# Substitutions in an antibody Fv against acyl carrier protein

The target is acyl carrier protein from Cytophagales: MDTKSRVTDILASFGINASQLSGDAHFTRDLGLDSLDTVDLIMQLEQTFGIRIPDEDYPKLTTFQGVLDYLAQEHHAEVAA

The starting Fv, numbered sequentially along each chain: VH: QVQLQESGPGLVKPSETLSLTCTVSGFSVSYARWHWVRQAPGKGLEWLGVIASDGSTAYNTPFTSRLTISVDTSKNQFSLKLSSVTAADTAVYYCARSKGRAIVHWGQGTLVTVSS VL: EIVLTQSPDFQSVTPKEKVTITCRASQSVRQFLHWYQQKPDQSPKLLIKHASFLESGIPSRFSGSGSGTDFTLTINSLEAEDAATYYCQQSDSSPWTFGQGTKLEIK

Predicted structure:
Amino acid sequence: MDTKSRVTDILASFGINASQLSGDAHFTRDLGLDSLDTVDLIMQLEQTFGIRIPDEDYPKLTTFQGVLDYLAQEHHAEVAA
Amino acid sequence: QVQLQESGPGLVKPSETLSLTCTVSGFSVSYARWHWVRQAPGKGLEWLGVIASDGSTAYNTPFTSRLTISVDTSKNQFSLKLSSVTAADTAVYYCARSKGRAIVHWGQGTLVTVSS
Amino acid sequence: EIVLTQSPDFQSVTPKEKVTITCRASQSVRQFLHWYQQKPDQSPKLLIKHASFLESGIPSRFSGSGSGTDFTLTINSLEAEDAATYYCQQSDSSPWTFGQGTKLEIK
Repeated sequence: MDTKSRVTDILASFGINASQLSGDAHFTRDLGLDSLDTVDLIMQLEQTFGIRIPDEDYPKLTTFQGVLDYLAQEHHAEVAA
Repeated sequence: QVQLQESGPGLVKPSETLSLTCTVSGFSVSYARWHWVRQAPGKGLEWLGVIASDGSTAYNTPFTSRLTISVDTSKNQFSLKLSSVTAADTAVYYCARSKGRAIVHWGQGTLVTVSS
Repeated sequence: EIVLTQSPDFQSVTPKEKVTITCRASQSVRQFLHWYQQKPDQSPKLLIKHASFLESGIPSRFSGSGSGTDFTLTINSLEAEDAATYYCQQSDSSPWTFGQGTKLEIK
């Protein structure tokens, strides 16, 4: 399953359909996620992709495309053991 | 598979603190949001609150002054403390896991009776 | 606080019939409406998430529809094991709230 499909599945857990996803759709302003959802989304990304996302990178993860770009950047810092 | 198990005293005296623990197995407590929901005998379900993995919480309005939800990552548990209880707090208490905005796993529930 | 009102409160039904349960929200909850089944002395079990998505492992006779304020749970050929209380629940805004429940019994 490719990265885009895996991210789309995660967003479906928040009730977001693939039809609602444009690349610049903002998770909180446009798609209705709150701050607790945002924490949950980041944790699901870490678990799904086996990565650690430092707090300083959270601002890069506010849109669907931002998440895809972030994951494409070979974030190898720490594969979960 | 993910399993949730509530534990704690089944009888609590009025004005004291109700304290429950949910032990999580098959999943790390750090990777989900964790809820407490209760059900008074013969009544419907009442959401009490949630804790996210960063420790942030949201509580149902009547409980904001009395309820504390916390996480113990070393034991893979989360807990509930409800202070100043009355007979109205008698209920089955469920711990639960959400995935996104839906509750996907429930504990078996534990009855807590508030009585002298 | 968003109030969810279910209808009916109680229904006695014959096996193999179609059952419809409704949930009306006091304000829009968009698609953030979920349905749970609770059998006597058991924990609730998720059936339908986000108005219309069937949870993995749930029989296809269950379906959900609606958005905004009006939602429906449908059981398309009732089986005896479906005797239970059904709850709708919204997670559009805090606090999360449940409907009052609909009890189904088998005739």

None of these binders has been made or tested; their structures and binding effects are all computed.

1. The binder is changed by substituting heavy-chain Lys99 to Asp, and the prediction is enhanced binding. In CDR-H3, lysine rests against target Gln44, whereas aspartate hydrogen-bonds to it. A short carboxylate seems the better match for that amide. This design becomes the parent sequence.

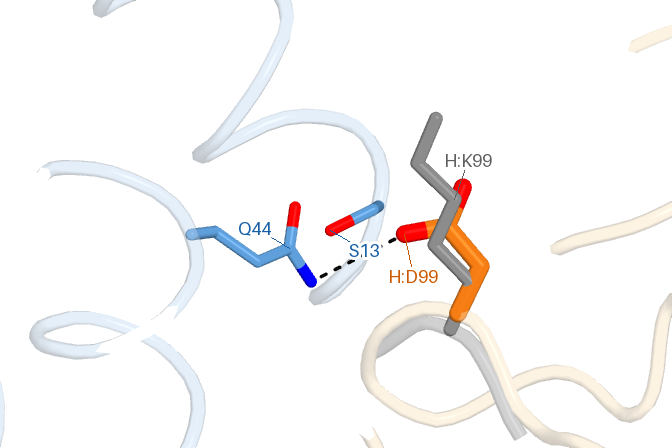
Heavy-chain Lys99 to Asp beside target Ser13 and Gln44, with the old side chain gray, the new one orange and target residues blue. Each close-up shows one of several predicted models, with close polar atoms joined by dashes; the text goes by what most predictions agree on, which may be fewer bonds.

2. Once heavy-chain Arg33 to Lys and light-chain Phe32 to Tyr are introduced, binding is expected to increase greatly. In CDR-H1, lysine keeps the salt bridges to target Asp37 and Asp40. In CDR-L1, tyrosine adds a hydrogen bond to the target's Phe14 backbone, while heavy-chain Asp99 gains one to target Ser13. Either substitution could be responsible, and both carry forward.

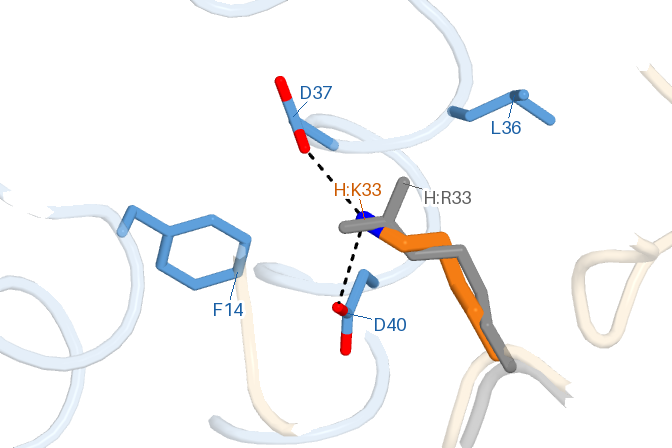
Heavy-chain Arg33 to Lys near target Leu36, Asp37 and Asp40.

3. Swap in heavy-chain Gly100 to Met and light-chain Tyr32 to Asn, and the modelled binder ends up far weaker. In the parent sequence, the Gly100 backbone hydrogen-bonds to target Asp40. The variant cannot be placed reliably, so crowding of CDR-H3 by methionine is only a guess. Neither substitution is kept.

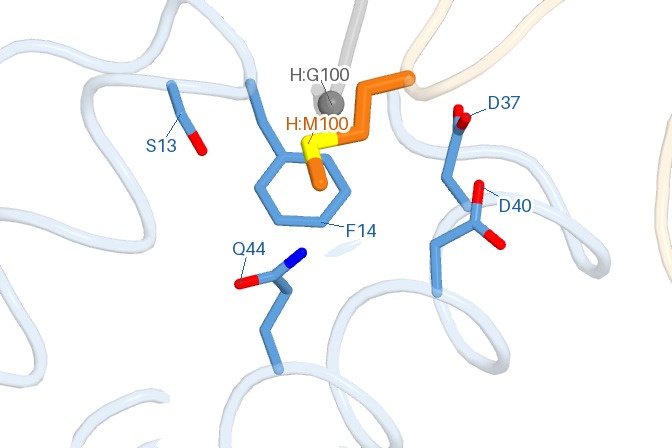
Heavy-chain Gly100 to Met among target Ser13, Phe14, Asp40 and Gln44.

4. In terms of predicted binding, heavy-chain Phe27 to Ser is a large step backward. This CDR-H1 ring only grazes target Gln47, and serine makes no lasting contact. Heavy-chain Ser53 and Asp99 also lose contacts, suggesting that the ring supports the shape of the binding loops. Phe27 stays.

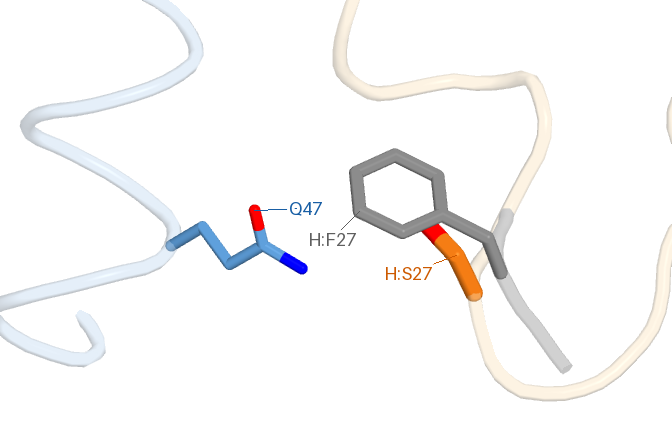
Heavy-chain Phe27 to Ser with target Gln47.

5. If heavy-chain Lys33 to Arg and Ser53 to His are engineered in, the target is expected to find the binder a much looser partner. Arginine keeps the salt bridges, and CDR-H2 position 53 still meets target Met43. However, heavy-chain Ala52, Asp99 and Arg101 lose contacts, perhaps displaced by the added bulk. The parent sequence stands.

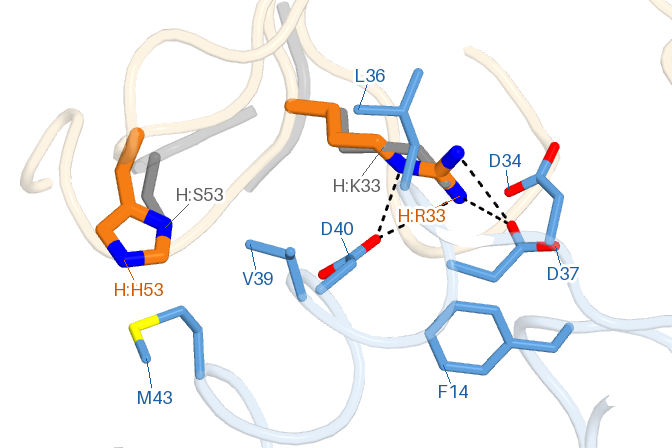
Heavy-chain Lys33 to Arg and Ser53 to His near target Asp37, Asp40 and Met43.

6. Carrying heavy-chain Ser53 to Gly and light-chain Tyr32 to Asn, the binder is predicted to bind much like the parent sequence. Glycine only brushes target Met43, and asparagine gives up the bond to target Phe14. New packing of light-chain His50 against that phenylalanine may compensate. Neither substitution is adopted.

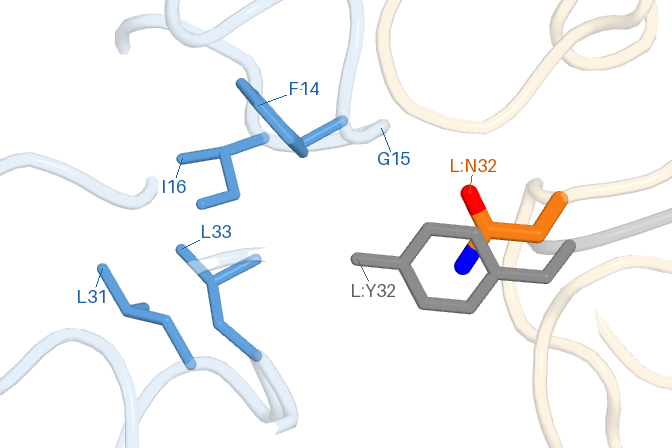
Light-chain Tyr32 to Asn beside target Phe14 and Gly15.

7. The binder is changed by heavy-chain Asp54 to Leu and Asp99 to Lys, and severe impairment is predicted. In CDR-H2, position 54 leaves target Val39 and merely skims target Tyr58. Lys99 lies against target Gln44 without aspartate's hydrogen bonds. Either loss could matter, and both substitutions are dropped.

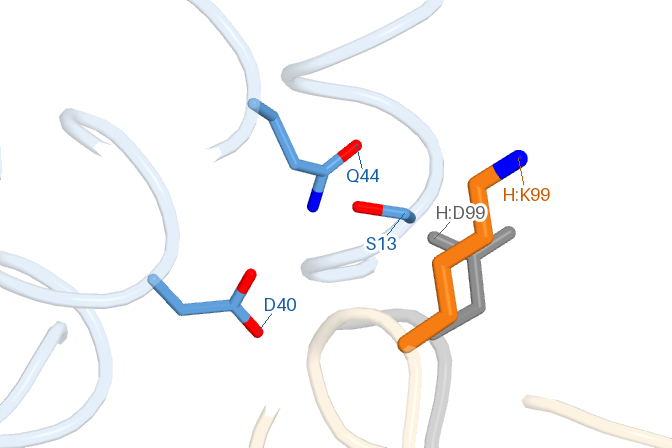
Heavy-chain Asp99 to Lys near target Ser13, Asp40 and Gln44.

8. Once heavy-chain Lys33 to Arg and Asp99 to Lys are combined, binding is expected to fall sharply. The salt bridges survive, but position 99 loses its hydrogen bonds, and heavy-chain Arg101 loses packing against target Phe14 and Asp37. Extra positive charge apparently need not help against this acidic surface. The parent sequence remains.

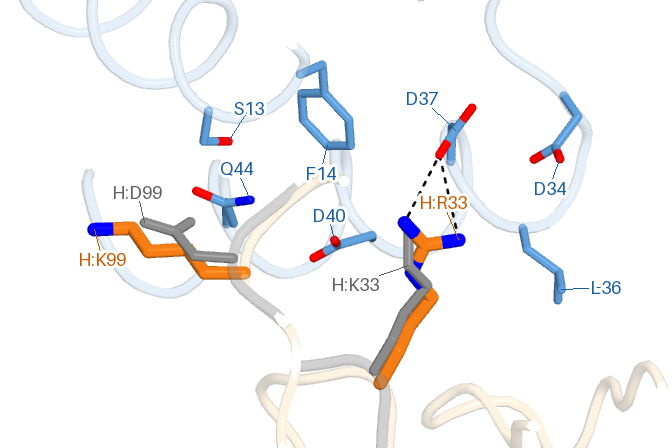
Heavy-chain Lys33 to Arg and Asp99 to Lys with target Ser13, Asp37, Asp40 and Gln44.

9. Swap in heavy-chain Lys33 to Tyr, and the binder ends up far weaker in the prediction. No dependable bound structure emerges. A bulky, neutral ring cannot replace the salt bridges to target Asp37 and Asp40, which plausibly explains the loss. Lys33 is retained.

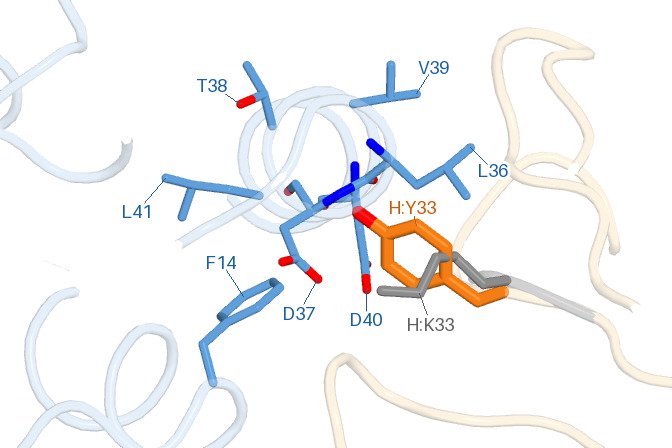
Heavy-chain Lys33 to Tyr, overlaid on the parent sequence's pose, near target Leu36, Asp37 and Asp40.

10. For computed binding, heavy-chain Asp54 to Leu with light-chain Tyr32 to Phe is a major setback. Leucine maintains contact with target Val39, but heavy-chain Ala52 loses it. Phenylalanine lacks the hydroxyl to bond with the target's Phe14 backbone. The two effects cannot be separated, and neither substitution is kept.

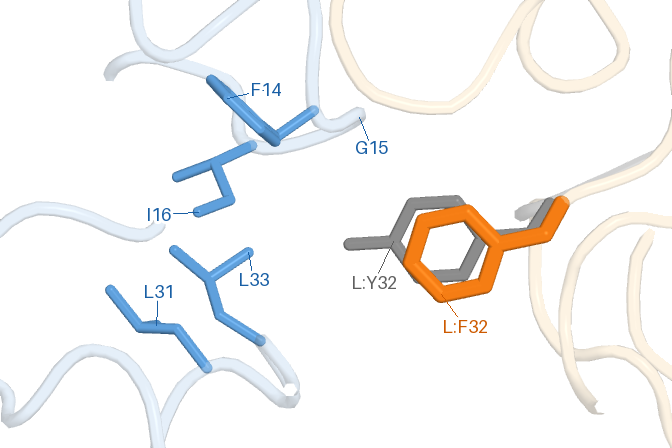
Light-chain Tyr32 to Phe beside target Phe14 and Gly15.

11. If light-chain Tyr32 to Asn and Trp96 to Tyr are built in, the target is predicted to find the binder a tighter partner. Asn32 only grazes target Phe14 and Gly15, while Tyr96 in CDR-L3 brushes target Asp34, where tryptophan had no consistent contact. Heavy-chain Ala52 gains packing against target Leu36, but several hydrogen bonds disappear, so the contacts do not readily explain the gain. This becomes the parent sequence.

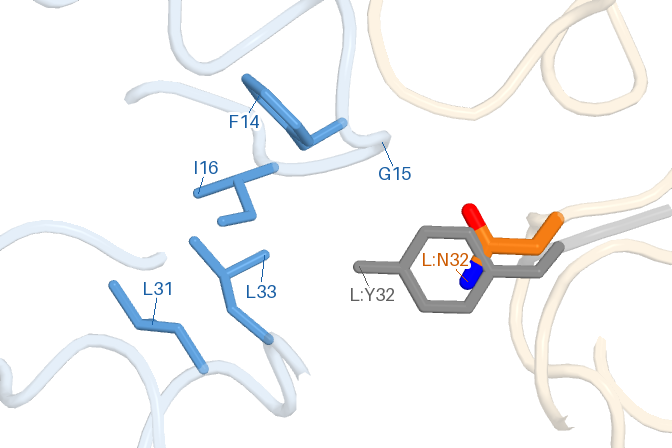
Light-chain Tyr32 to Asn near target Phe14, Gly15 and Leu31.

12. Carrying heavy-chain Lys33 to Arg and Asp99 to Lys, the binder is expected to be much weaker than the new parent sequence. The salt bridges persist, but the hydrogen bond to target Gln44 goes, along with contacts from heavy-chain Ala52 and light-chain Arg30. Restoring heavy-chain Gly100's bond to target Asp40 seems insufficient compensation. The pair is discarded.

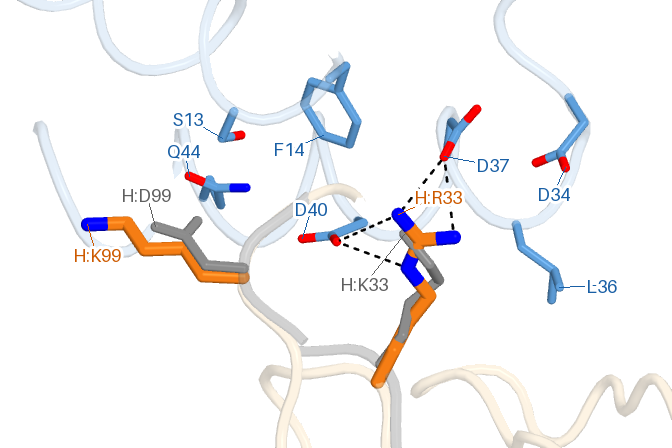
Heavy-chain Lys33 to Arg and Asp99 to Lys near target Asp37, Asp40 and Gln44.

13. The binder is changed by heavy-chain Gly100 to Lys and light-chain Tyr96 to Gln, and what follows is a large predicted impairment. Glycine lies close to target Ser13, Phe14, Asp40 and Gln44, possibly leaving no room for a long side chain. The variant's placement is uncertain, and glutamine may contribute too. Neither carries forward.

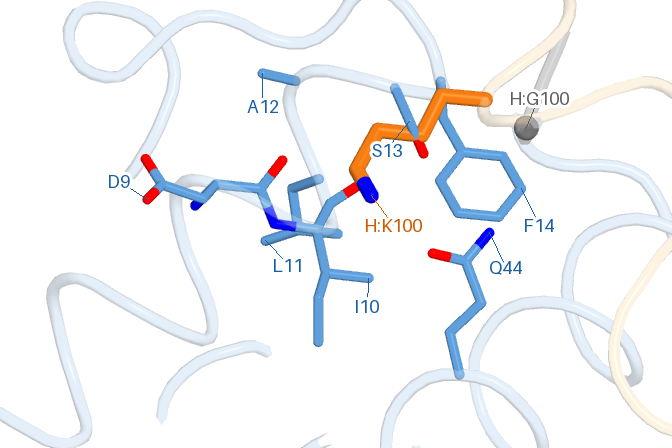
Heavy-chain Gly100 to Lys, overlaid on the parent sequence's pose, near target Ser13, Phe14 and Gln44.

14. Once heavy-chain Phe27 to Leu and Val50 to Leu are introduced, binding is expected to decrease greatly. The original residues lightly touch target Gln47 and Leu36, respectively, and the variant yields no trustworthy complex. Such faint contacts explain little, though packing within the antibody may be disturbed. The parent sequence stands.

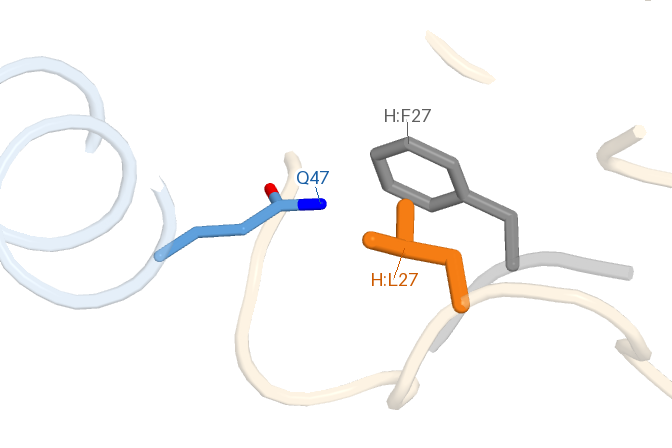
Heavy-chain Phe27 to Leu with target Gln47.

15. Swap in heavy-chain Lys33 to Arg and Ser53 to Gly, and the modelled binder ends up much weaker. Arginine again preserves the salt bridges, but position 53 loses touch with the target, and heavy-chain Ala52 loses its packing against target Leu36 and Val39. Lysine may fit better than arginine, although no design isolates that difference. Both substitutions are dropped.

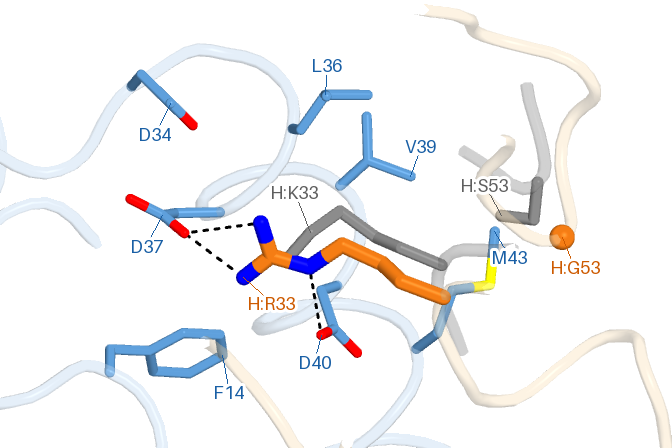
Heavy-chain Lys33 to Arg and Ser53 to Gly near target Leu36, Asp37, Val39 and Asp40.

16. In terms of predicted binding, heavy-chain Phe27 to Tyr is neither a clear gain nor a loss. The added hydroxyl turns a glancing contact with target Gln47 into a hydrogen bond, which may simply replace one with water. Preserving the ring seems to matter more. Phe27 stays.

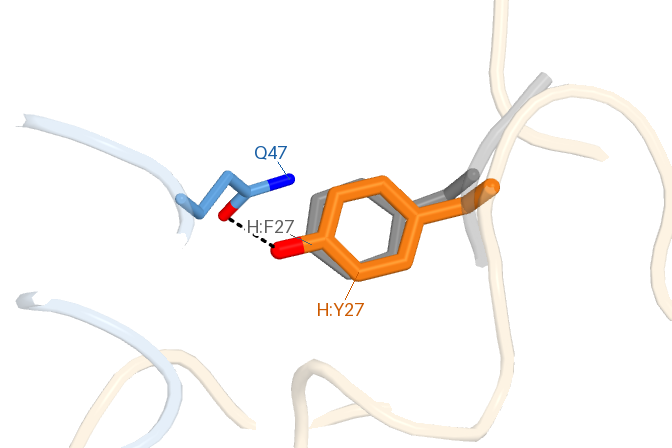
Heavy-chain Phe27 to Tyr with target Gln47.

17. If heavy-chain Tyr31 to Arg is engineered in, the target is expected to find the binder a looser partner. This CDR-H1 tyrosine lies against target Met43 and Gln47, while arginine retains only Gln47. Light-chain Gln31 gains a hydrogen bond to target Asn17, but losing the ring's contact with methionine probably outweighs it. Tyrosine is retained.

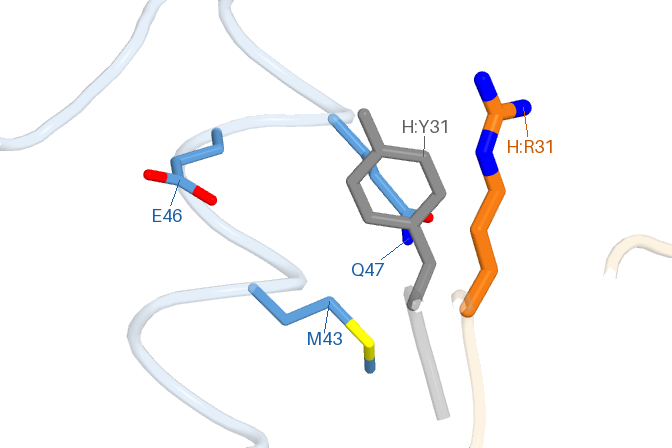
Heavy-chain Tyr31 to Arg near target Met43, Glu46 and Gln47.

18. Carrying heavy-chain Ser30 to Lys and Tyr31 to Asn, the binder is predicted to be weaker. Position 30 skims target Met43 either way. Asn31 hydrogen-bonds to target Gln47 but gives up packing against Met43, again suggesting that a nonpolar face is useful there. Neither substitution is kept.

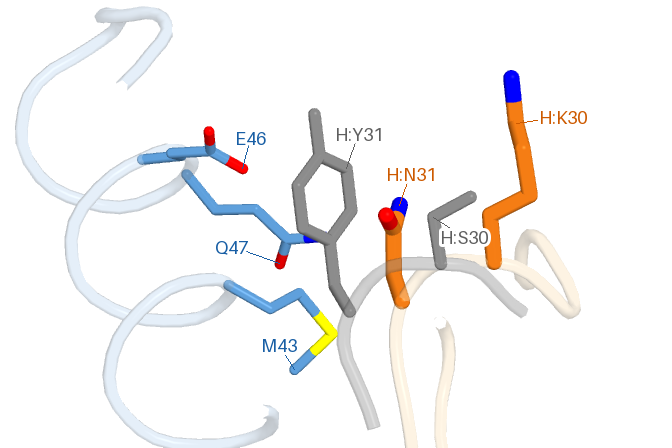
Heavy-chain Ser30 to Lys and Tyr31 to Asn near target Met43, Glu46 and Gln47.

Design 11 is the best overall, with a confidently modelled interface and far better predicted binding than the start. It carries heavy-chain Arg33 to Lys and Lys99 to Asp, plus light-chain Phe32 to Asn and Trp96 to Tyr.

Its sequence is: VH: QVQLQESGPGLVKPSETLSLTCTVSGFSVSYAKWHWVRQAPGKGLEWLGVIASDGSTAYNTPFTSRLTISVDTSKNQFSLKLSSVTAADTAVYYCARSDGRAIVHWGQGTLVTVSS VL: EIVLTQSPDFQSVTPKEKVTITCRASQSVRQNLHWYQQKPDQSPKLLIKHASFLESGIPSRFSGSGSGTDFTLTINSLEAEDAATYYCQQSDSSPYTFGQGTKLEIK

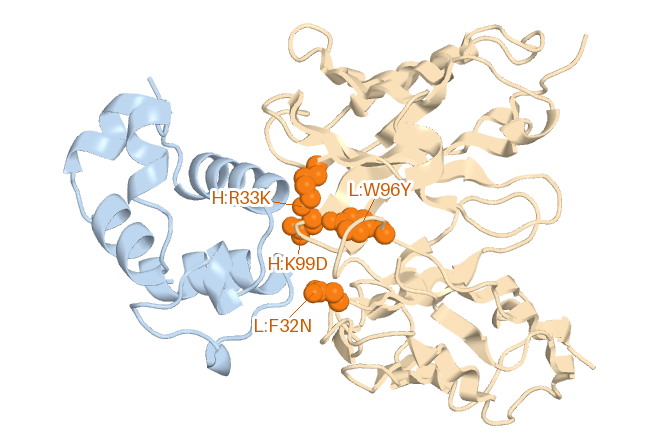
The final complex, with the target pale blue, the binder pale orange and side chains that differ from the start as orange spheres.

Against this target, the predictions favor precisely placed charges: heavy-chain Lys33 bridging target Asp37 and Asp40, heavy-chain Arg101 pairing with Asp37, and heavy-chain Asp99 hydrogen-bonding to target Gln44. Around them, aromatic heavy-chain Tyr31 covers target Met43 and Gln47, while heavy-chain Ala52 and Asp54 meet the target's Leu36 and Val39 patch. Light-chain Arg30 and His50 bond to the target backbone, though neither they nor heavy-chain Ala52 and Arg101 are ever varied.

The predictions also favor an aromatic ring at heavy-chain 27, glycine at heavy-chain 100, and light-chain Asn32 together with Tyr96. In the heavy chain, they disfavor Ser27, Arg31 and Tyr33. Judging only from paired substitutions, they also argue against heavy-chain Arg33, Leu54 and long side chains at position 100. An extra positive charge or hydrogen bond does not by itself ensure better predicted binding.